Changing a nanobody against a DUF6869 protein

The target was a DUF6869 domain-containing protein from Gammaproteobacteria, possibly just one domain of it. The binding site was a largely helical surface with an adjoining loop.

Target sequence: MNALPELVSAYLIHYRSKDDALAWAYEAVDCAMHDLEHGVSLCLALIEAATNDAEIAYVASGPLEDLLTRVGCAAAEALEAPARRSSKVRLALSCVWLSPKASAYKKWYSLTQQYAYKNQGVGF

Starting nanobody: EVQLVESGGGLVQPGGSLRLSCAASGVTTSNYEMGWFRQAPGKGREFVATHMTVGTFERTNYADSVKGRFTISRDNAGNSVYLQMNSLRAEDTAVYYCLFRILTSDPSIEQPEYWGQGTQVTVSS

Backbone model:
Amino acid sequence: MNALPELVSAYLIHYRSKDDALAWAYEAVDCAMHDLEHGVSLCLALIEAATNDAEIAYVASGPLEDLLTRVGCAAAEALEAPARRSSKVRLALSCVWLSPKASAYKKWYSLTQQYAYKNQGVGF
Amino acid sequence: EVQLVESGGGLVQPGGSLRLSCAASGVTTSNYEMGWFRQAPGKGREFVATHMTVGTFERTNYADSVKGRFTISRDNAGNSVYLQMNSLRAEDTAVYYCLFRILTSDPSIEQPEYWGQGTQVTVSS
């Protein structure tokens, strides 16, 4: 049984150490990125468990990008409130690359311009 | 703050090659993305290629229209990026702009994006 904390830990350890025994975590995370609720929850857990910026970028470039690509605009919409609350989520969103043709592109881009880069004194 | 110096544009025949360079100075972050956008007359600015650096993590991305023909690369020692453009076509004619983008959640960053002045690439017989 792979509890969420165990899966999150194994995924990041796999990145740090390239331990093939932890490849199951990569597969489990990849599979989850087809489901809105589970995928969003897992991406947020991975982002918050990341210990440095490189790990945040790794999560952003893999599962977060996959979620936004596969689930689309609904995933981007679900990430708005988390992006408001978490600087790690904002950094992760800034590290995502999406095709301009992706359904999530406009909402994702808006989030990166509105939350990830805004000064505390935005416009006022 | 960050300053960008672009070079390498010019006139070339179809099928030819050019190499664009962009040197960034004043960089105080290790988390940034550099890359190239282009703008043809009468069109909007179009993504070409990027190279992202976040700590020890690195990644490149390309527009579909240039994959296999263009290669972005980074200077090992500095904050410079290059765009090697091979098999050039008339539709590659544009002003090419260097982008430098700070990747941060720091709200005190007032200007996260910097653009070069552009360098003209013309593909014509």

Residues are numbered sequentially along each chain, without an antibody numbering scheme. Every structure and outcome here was computed, and none was measured.

Initially, the binder's CDR2 loop lay against the target helix running through Asp53 to Glu65, while CDR3 reached target Ser87 and Ser94. The binder's Met52 packed on target Cys95, and its framework residues Phe47 and Asn61 on target Trp97. Each variant was built on the running best and compared with it.

The first variant combined p.Arg101Pro and p.Ser105Trp in CDR3. Arg101 had hydrogen-bonded to the backbone of target Ser94, and Ser105 had rested against target Ser87. Once these changes were made, the predicted interaction was undermined. The binder shifted, with Trp105 on target Thr112 and Ala116 and Pro101 lacking a steady partner. Proline cannot donate a hydrogen bond, which may have contributed.

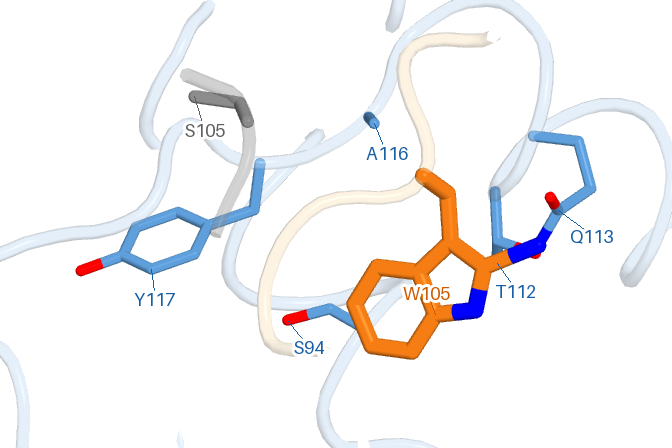
The p.Ser105Trp change near target Ser94, Thr112 and Ala116, with the old binder laid onto the new pose, the old side chain gray, the new one orange and target residues blue. Each close-up shows one of several predicted models, with close polar atoms joined by dashes; the text goes by what most predictions agree on, which may be fewer bonds.

Next came p.Asn31Asp in CDR1 and p.Val54Trp in CDR2. Asn31 had hydrogen-bonded to target Asp53, and Val54 had packed on target Asp53 and Ala57. With these in place, predicted binding was far weaker. The binder could not be placed reliably. Repulsion between aspartates or crowding by tryptophan could have been responsible.

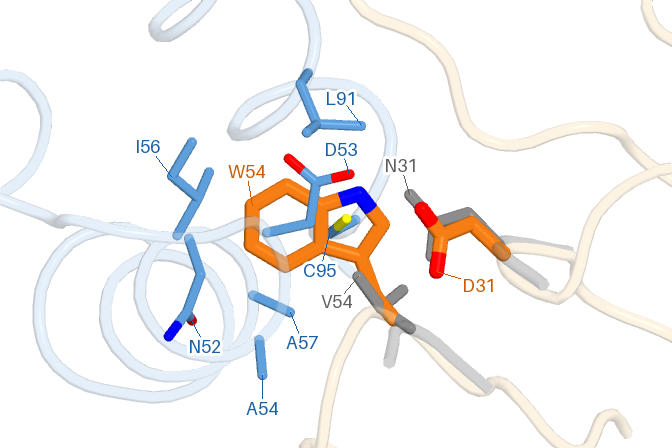
The p.Val54Trp and p.Asn31Asp changes, laid onto the earlier pose, near target Asp53, Ala54 and Ala57.

The changes p.Pro107Arg and p.Pro112Ile replaced CDR3 prolines, the first grazing target Lys118 and the second making no steady contact. The computed call was favorable, and this became the running best. In a shifted pose, Ile112 packed on target Ala116, and Arg107 on target Tyr115 and Arg90, despite the latter's like charge. Removing prolines may have let the loop settle differently.

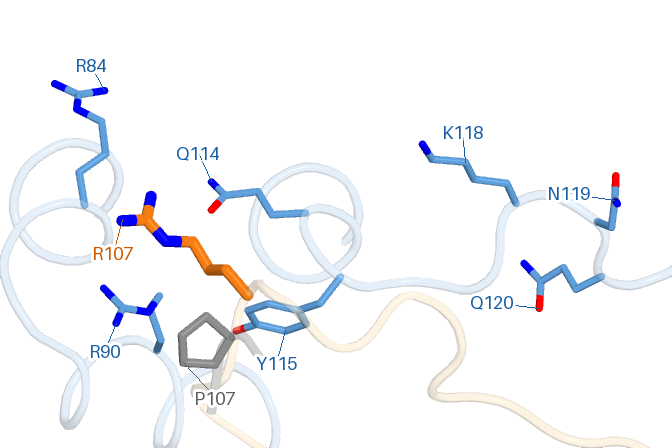
The p.Pro107Arg change near target Arg90, Tyr115 and Lys118.

The following variant carried p.Phe57Pro, p.Gln111Tyr and p.Ile112Arg. Phe57 had covered target Tyr15, Ala54, Ala57, Tyr58 and Ser61, while Gln111 had touched target Tyr117 and Ile112 target Ala116. The modelled complex was much looser. No dependable pose emerged, though losing phenylalanine's broad nonpolar face was a plausible cause.

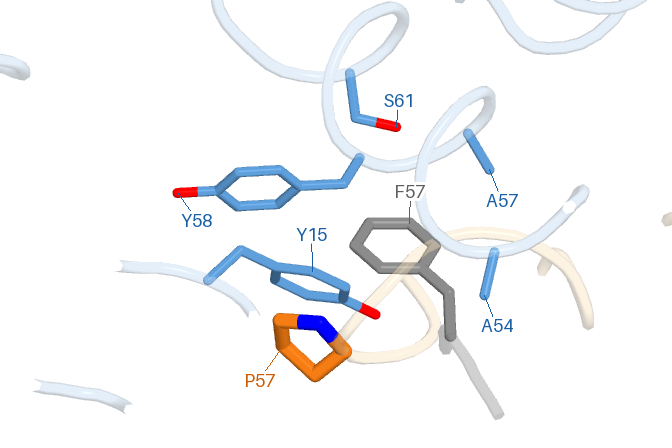
The p.Phe57Pro change, laid onto the earlier pose, near target Ala54, Ala57 and Tyr58.

Then came p.Thr104Ser, p.Glu113Gln and the reversion p.Arg107Pro. Thr104 had brushed target Arg90, Leu91 and Ser94, Arg107 had lain on target Arg90 and Tyr115, and Glu113 had skimmed target Tyr109 and Tyr117. The predicted outcome was a gain in binding, and all three were kept. The pose moved again, with Ser104 and Pro107 touching only lightly. Gln113 packed on target Tyr117 and Asn119, hydrogen-bonded to the latter, and paired backbone to backbone with target Lys118 and Gln120. This strand-like pairing may have helped, as may relief of the arginine repulsion.

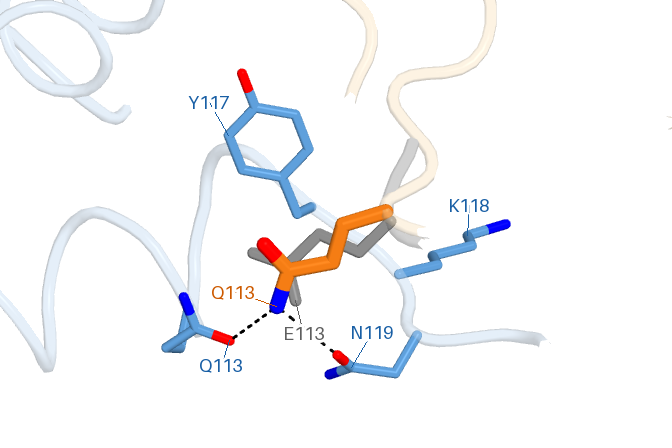
The p.Glu113Gln change near target Tyr117, Lys118 and Asn119, with the old binder laid onto the new pose.

Another variant combined p.Arg59Lys, p.Arg101His and p.Glu110Asp. Arg59 and Glu110 had formed salt bridges with target Glu65 and Lys118 respectively, and Arg101 had engaged target Ser94 and Tyr117. Predicted affinity was essentially unaltered, so the running best stayed. Lys59 kept its bridge, suggesting that either positive side chain could serve. His101 lost its hydrogen bond and Asp110 traded its bridge for packing on target Tyr117, losses perhaps offset by new framework contacts with target Phe124.

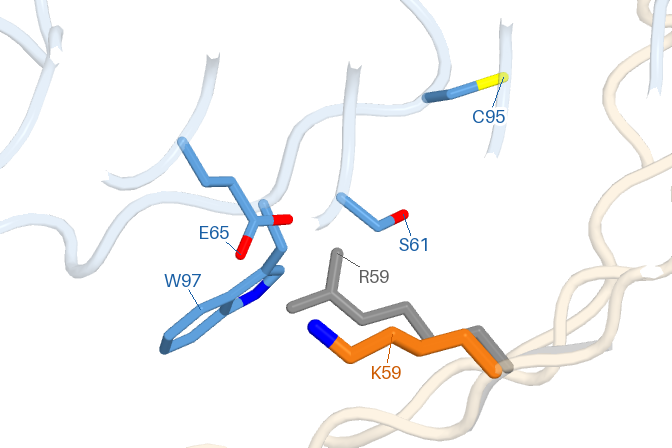
The p.Arg59Lys change near target Ser61, Glu65 and Trp97.

The pair p.Phe57His and p.Ser105Glu followed. Phe57 had packed along the target helix from Ala54 to Ser61, while Ser105 by now hydrogen-bonded to target Asp53 and Ser87 and nestled against target Lys88 and Leu91. After these changes, the modelled interaction was severely undermined. His57 kept most of the packing, but Glu105 brought a negative charge beside target Asp53 and lost the bonds to it, the likelier problem.

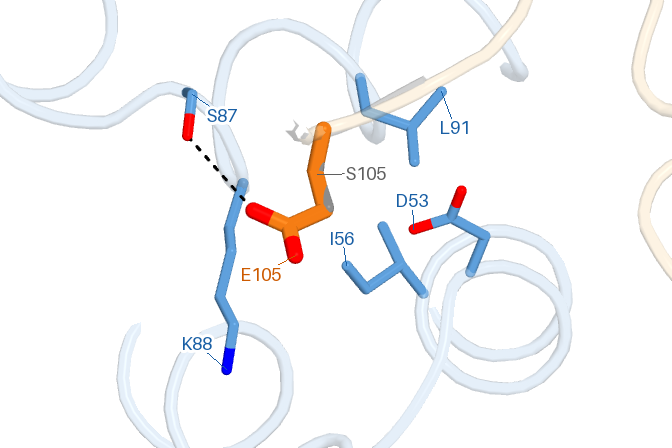
The p.Ser105Glu change near target Asp53, Ser87, Lys88 and Leu91.

The changes p.Glu33Leu and p.Thr56Asp altered residues that had only grazed target Ser94 and Ala54 respectively. With them in place, predicted binding was stronger, and both were carried forward. Neither new residue made substantial contact, so any benefit was probably indirect. Elsewhere, binder Arg101 gained a hydrogen bond to target Tyr117, and binder Leu103 packed on target Ser94 and Cys95.

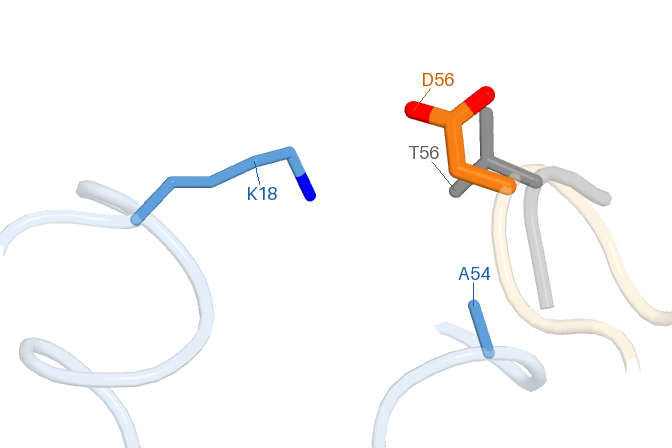
The p.Thr56Asp change near target Lys18 and Ala54.

Next were p.Asp56Lys and p.Gln113Val. Asp56 had brushed target Tyr15 and Ala54, while binder Gln113 had bonded along target Lys118, Asn119 and Gln120. The computed verdict was unfavorable. Lys56 remained peripheral, and Val113 paired with the backbone of target Tyr117 and Asn119 instead. Valine lacks a hydrogen-bonding side chain, which may have let the pairing slip.

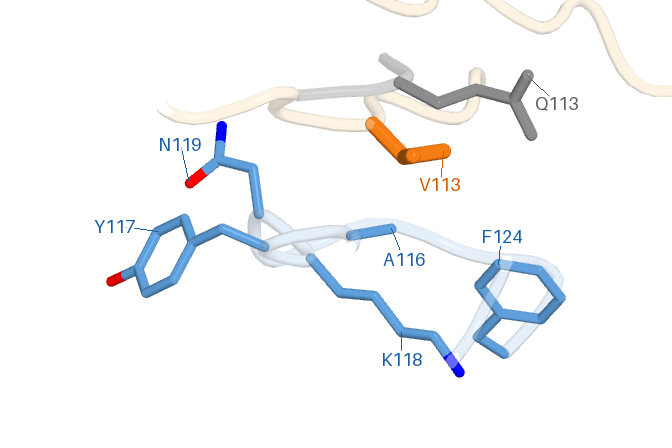
The p.Gln113Val change near target Tyr117, Lys118 and Asn119.

In the variant with p.Phe57Met and p.Tyr114Ser, two aromatics were replaced, one from the target's Ala54 to Ser61 patch and one lying on target Gln120. The complex was predicted to be looser. Met57 no longer reached target Ser61, Ser114 scarcely met target Gln120, and framework contacts with target Val122 disappeared. Flat rings probably covered these surfaces better.

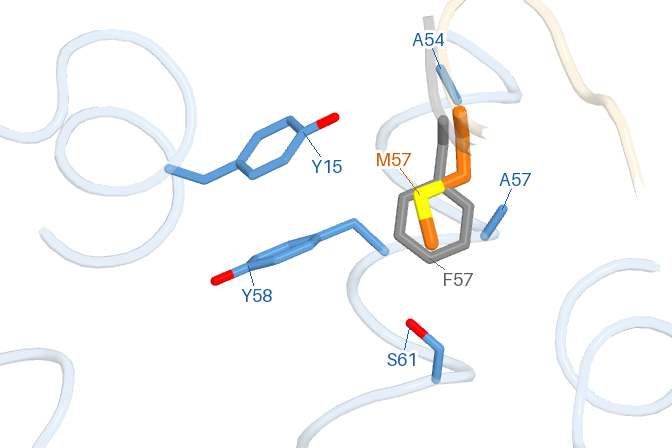
The p.Phe57Met change near target Ala57, Tyr58 and Ser61.

Then p.Asn31Tyr, p.Pro107Asn and p.Ile112Gln replaced residues in light contact with target Asp53, Ser87 and the Tyr117 to Gln120 stretch, respectively. The outcome was a large loss of predicted binding. The new residues each made firmer contact, which did not explain the result. However, the framework let go of target Val122, and binder Trp115 lost its backbone bond to target Gln120.

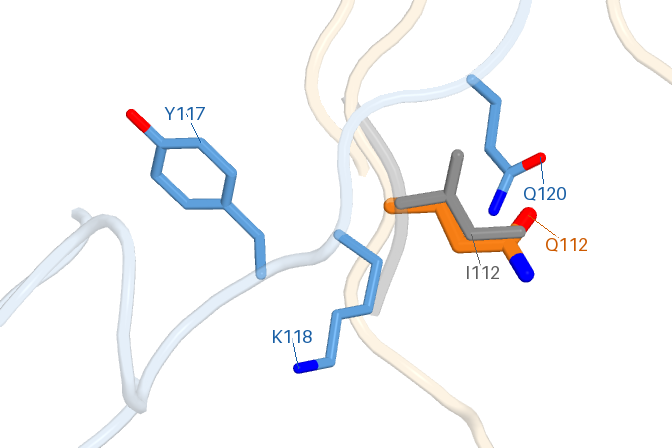
The p.Ile112Gln change near target Tyr117, Lys118 and Gln120.

The changes p.Arg101Ser and p.Gln113Tyr involved residues that had both packed on target Tyr117, with Arg101 also bonding to it and to target Ser94, and Gln113 pairing with the target strand. Predicted affinity was badly compromised. Ser101 had no steady partner and Tyr113 made only glancing contacts, suggesting that serine was too short and tyrosine too bulky.

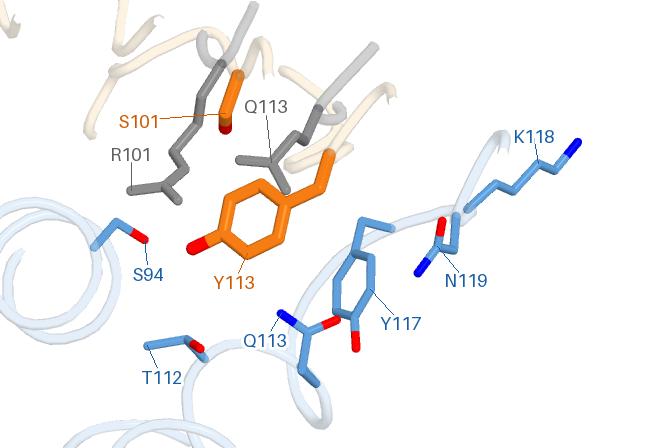
The p.Gln113Tyr and p.Arg101Ser changes near target Ser94, Tyr117 and Asn119.

Next came p.Val54Phe and p.Ser105Gly. Val54 had sat on target Asp53, Ala54 and Ala57, and Ser105 between target Asp53, Ser87, Lys88 and Leu91. Once they were made, the predicted interaction weakened sharply. Gly105 kept the backbone bonds but lost the packing and the hydroxyl's bond to target Asp53. Phe54 reached target Cys95, yet its bulk may have displaced binder Phe57, which left target Ser61.

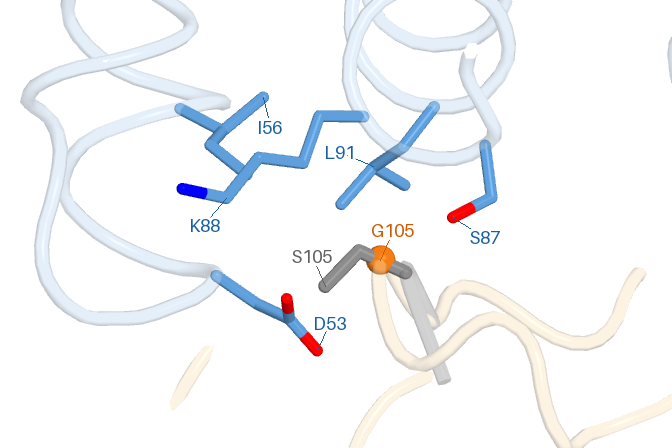
The p.Ser105Gly change near target Asp53, Ser87 and Leu91.

The pair p.Asp56Arg and p.Arg59Glu reversed two charges. Asp56 had skimmed target Tyr15 and Ala54, while Arg59 had bonded to target Ser61 and Glu65. With these in place, modelled binding was much weaker. Arg56 engaged target Tyr15 and Glu59 still bonded to target Ser61, but the salt bridge with target Glu65 was gone, probably a costly loss.

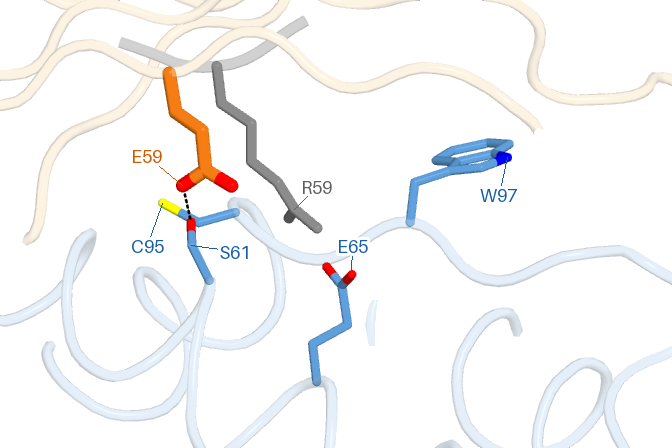
The p.Arg59Glu change near target Ser61 and Glu65.

Another variant carried p.Ser104Val and p.Gln111His. Ser104 had grazed target Asp53 and Leu91, and Gln111 had packed on target Tyr117 and paired with the backbone of target Lys118. The computed call was strongly unfavorable. Val104 touched as lightly as before, while His111 kept the packing without the pairing. Lost contacts with target Ser94 and Val122 suggested a wider disturbance.

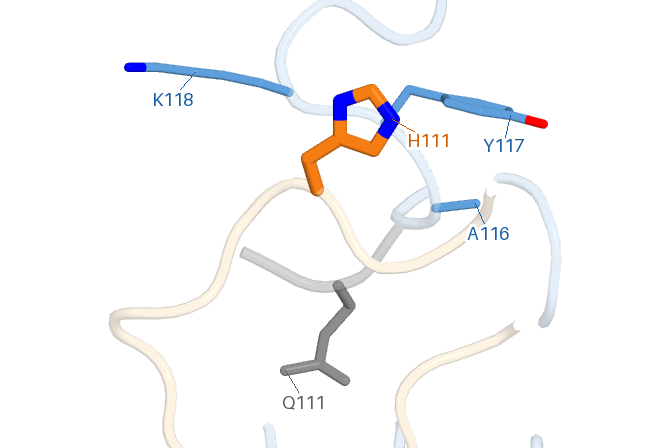
The p.Gln111His change near target Ala116, Tyr117 and Lys118, with the old binder laid onto the new pose.

The changes p.Arg101Lys and p.Gln113Asn preserved the chemistry of residues that had bonded to target Ser94 and Tyr117, and to target Lys118 through Gln120, respectively. The predicted complex was looser. Lys101 made only faint contacts, and Asn113 kept backbone pairing only with target Gln120 while bonding to the target's own Gln113. Side-chain length and shape apparently mattered too.

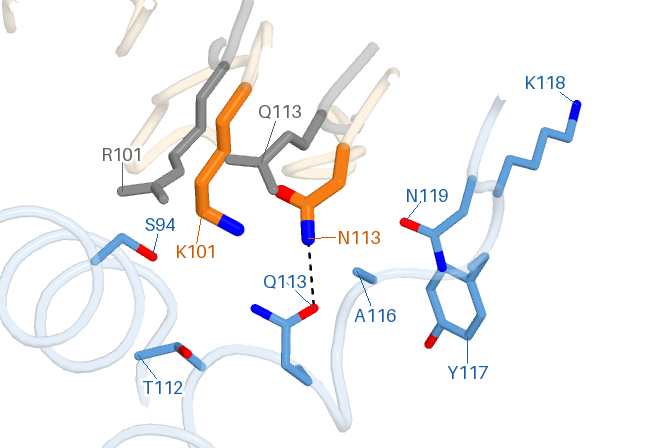
The p.Gln113Asn and p.Arg101Lys changes near target Ser94, Gln113, Tyr117 and Asn119.

With p.Ile112Leu and p.Tyr114Leu, leucines replaced one residue that had brushed target Tyr117, Lys118 and Gln120 and another that had packed on target Gln120. The outcome was a predicted loss of binding. Both leucines packed on target Gln120, but binder Tyr97 left target Val122 and binder Trp115 lost its bond to target Asn119. The original shapes may have positioned the framework better.

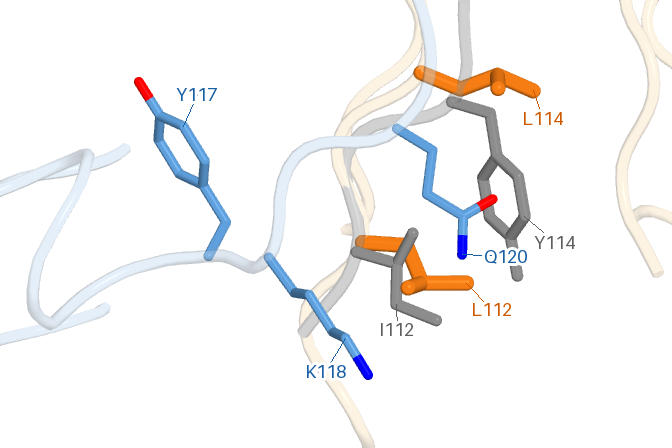
The p.Ile112Leu and p.Tyr114Leu changes near target Tyr117, Lys118 and Gln120.

The overall best design carried p.Glu33Leu, p.Thr56Asp, p.Thr104Ser, p.Pro112Ile and p.Glu113Gln. It was predicted to bind far better than the starting nanobody, with a confidently modelled interface.

Final sequence: EVQLVESGGGLVQPGGSLRLSCAASGVTTSNYLMGWFRQAPGKGREFVATHMTVGDFERTNYADSVKGRFTISRDNAGNSVYLQMNSLRAEDTAVYYCLFRILSSDPSIEQIQYWGQGTQVTVSS

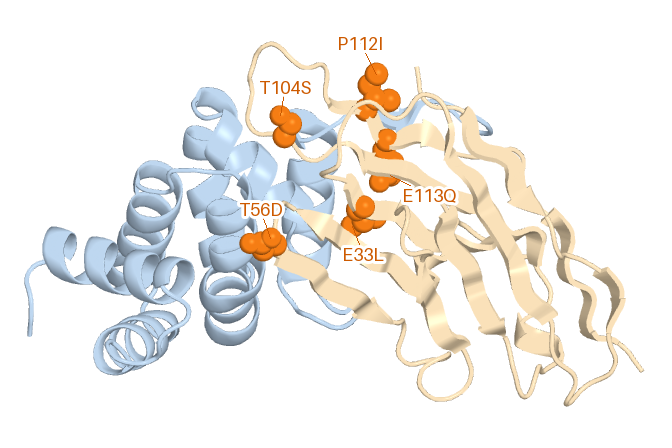
The whole final complex, with the target pale blue, the binder pale orange and side chains that differ from the start as orange spheres.

Because changes always came in groups, lessons about single positions remained inferences. On the target's helices, the predictions favored a compact binder Val54, an aromatic Phe57, and a positive charge at binder position 59 facing target Glu65. They also favored a small hydroxyl-bearing Ser105 beside target Asp53, with nonpolar Leu103 over target Leu91 and Cys95.

Near the target's C terminus, they favored binder Gln111, Gln113 and Trp115 pairing with the strand from Lys118 to Gln120, supported by an aromatic Tyr114 and by Arg101 reaching target Ser94 and Tyr117, although histidine at 101 was tolerated in one combination. Framework contacts with target Trp97 and Val122 completed the interface. The predictions argued against negative charges facing target Asp53 or Glu65, large rings at binder positions 54 and 113, and new local contacts gained at the expense of the strand pairing.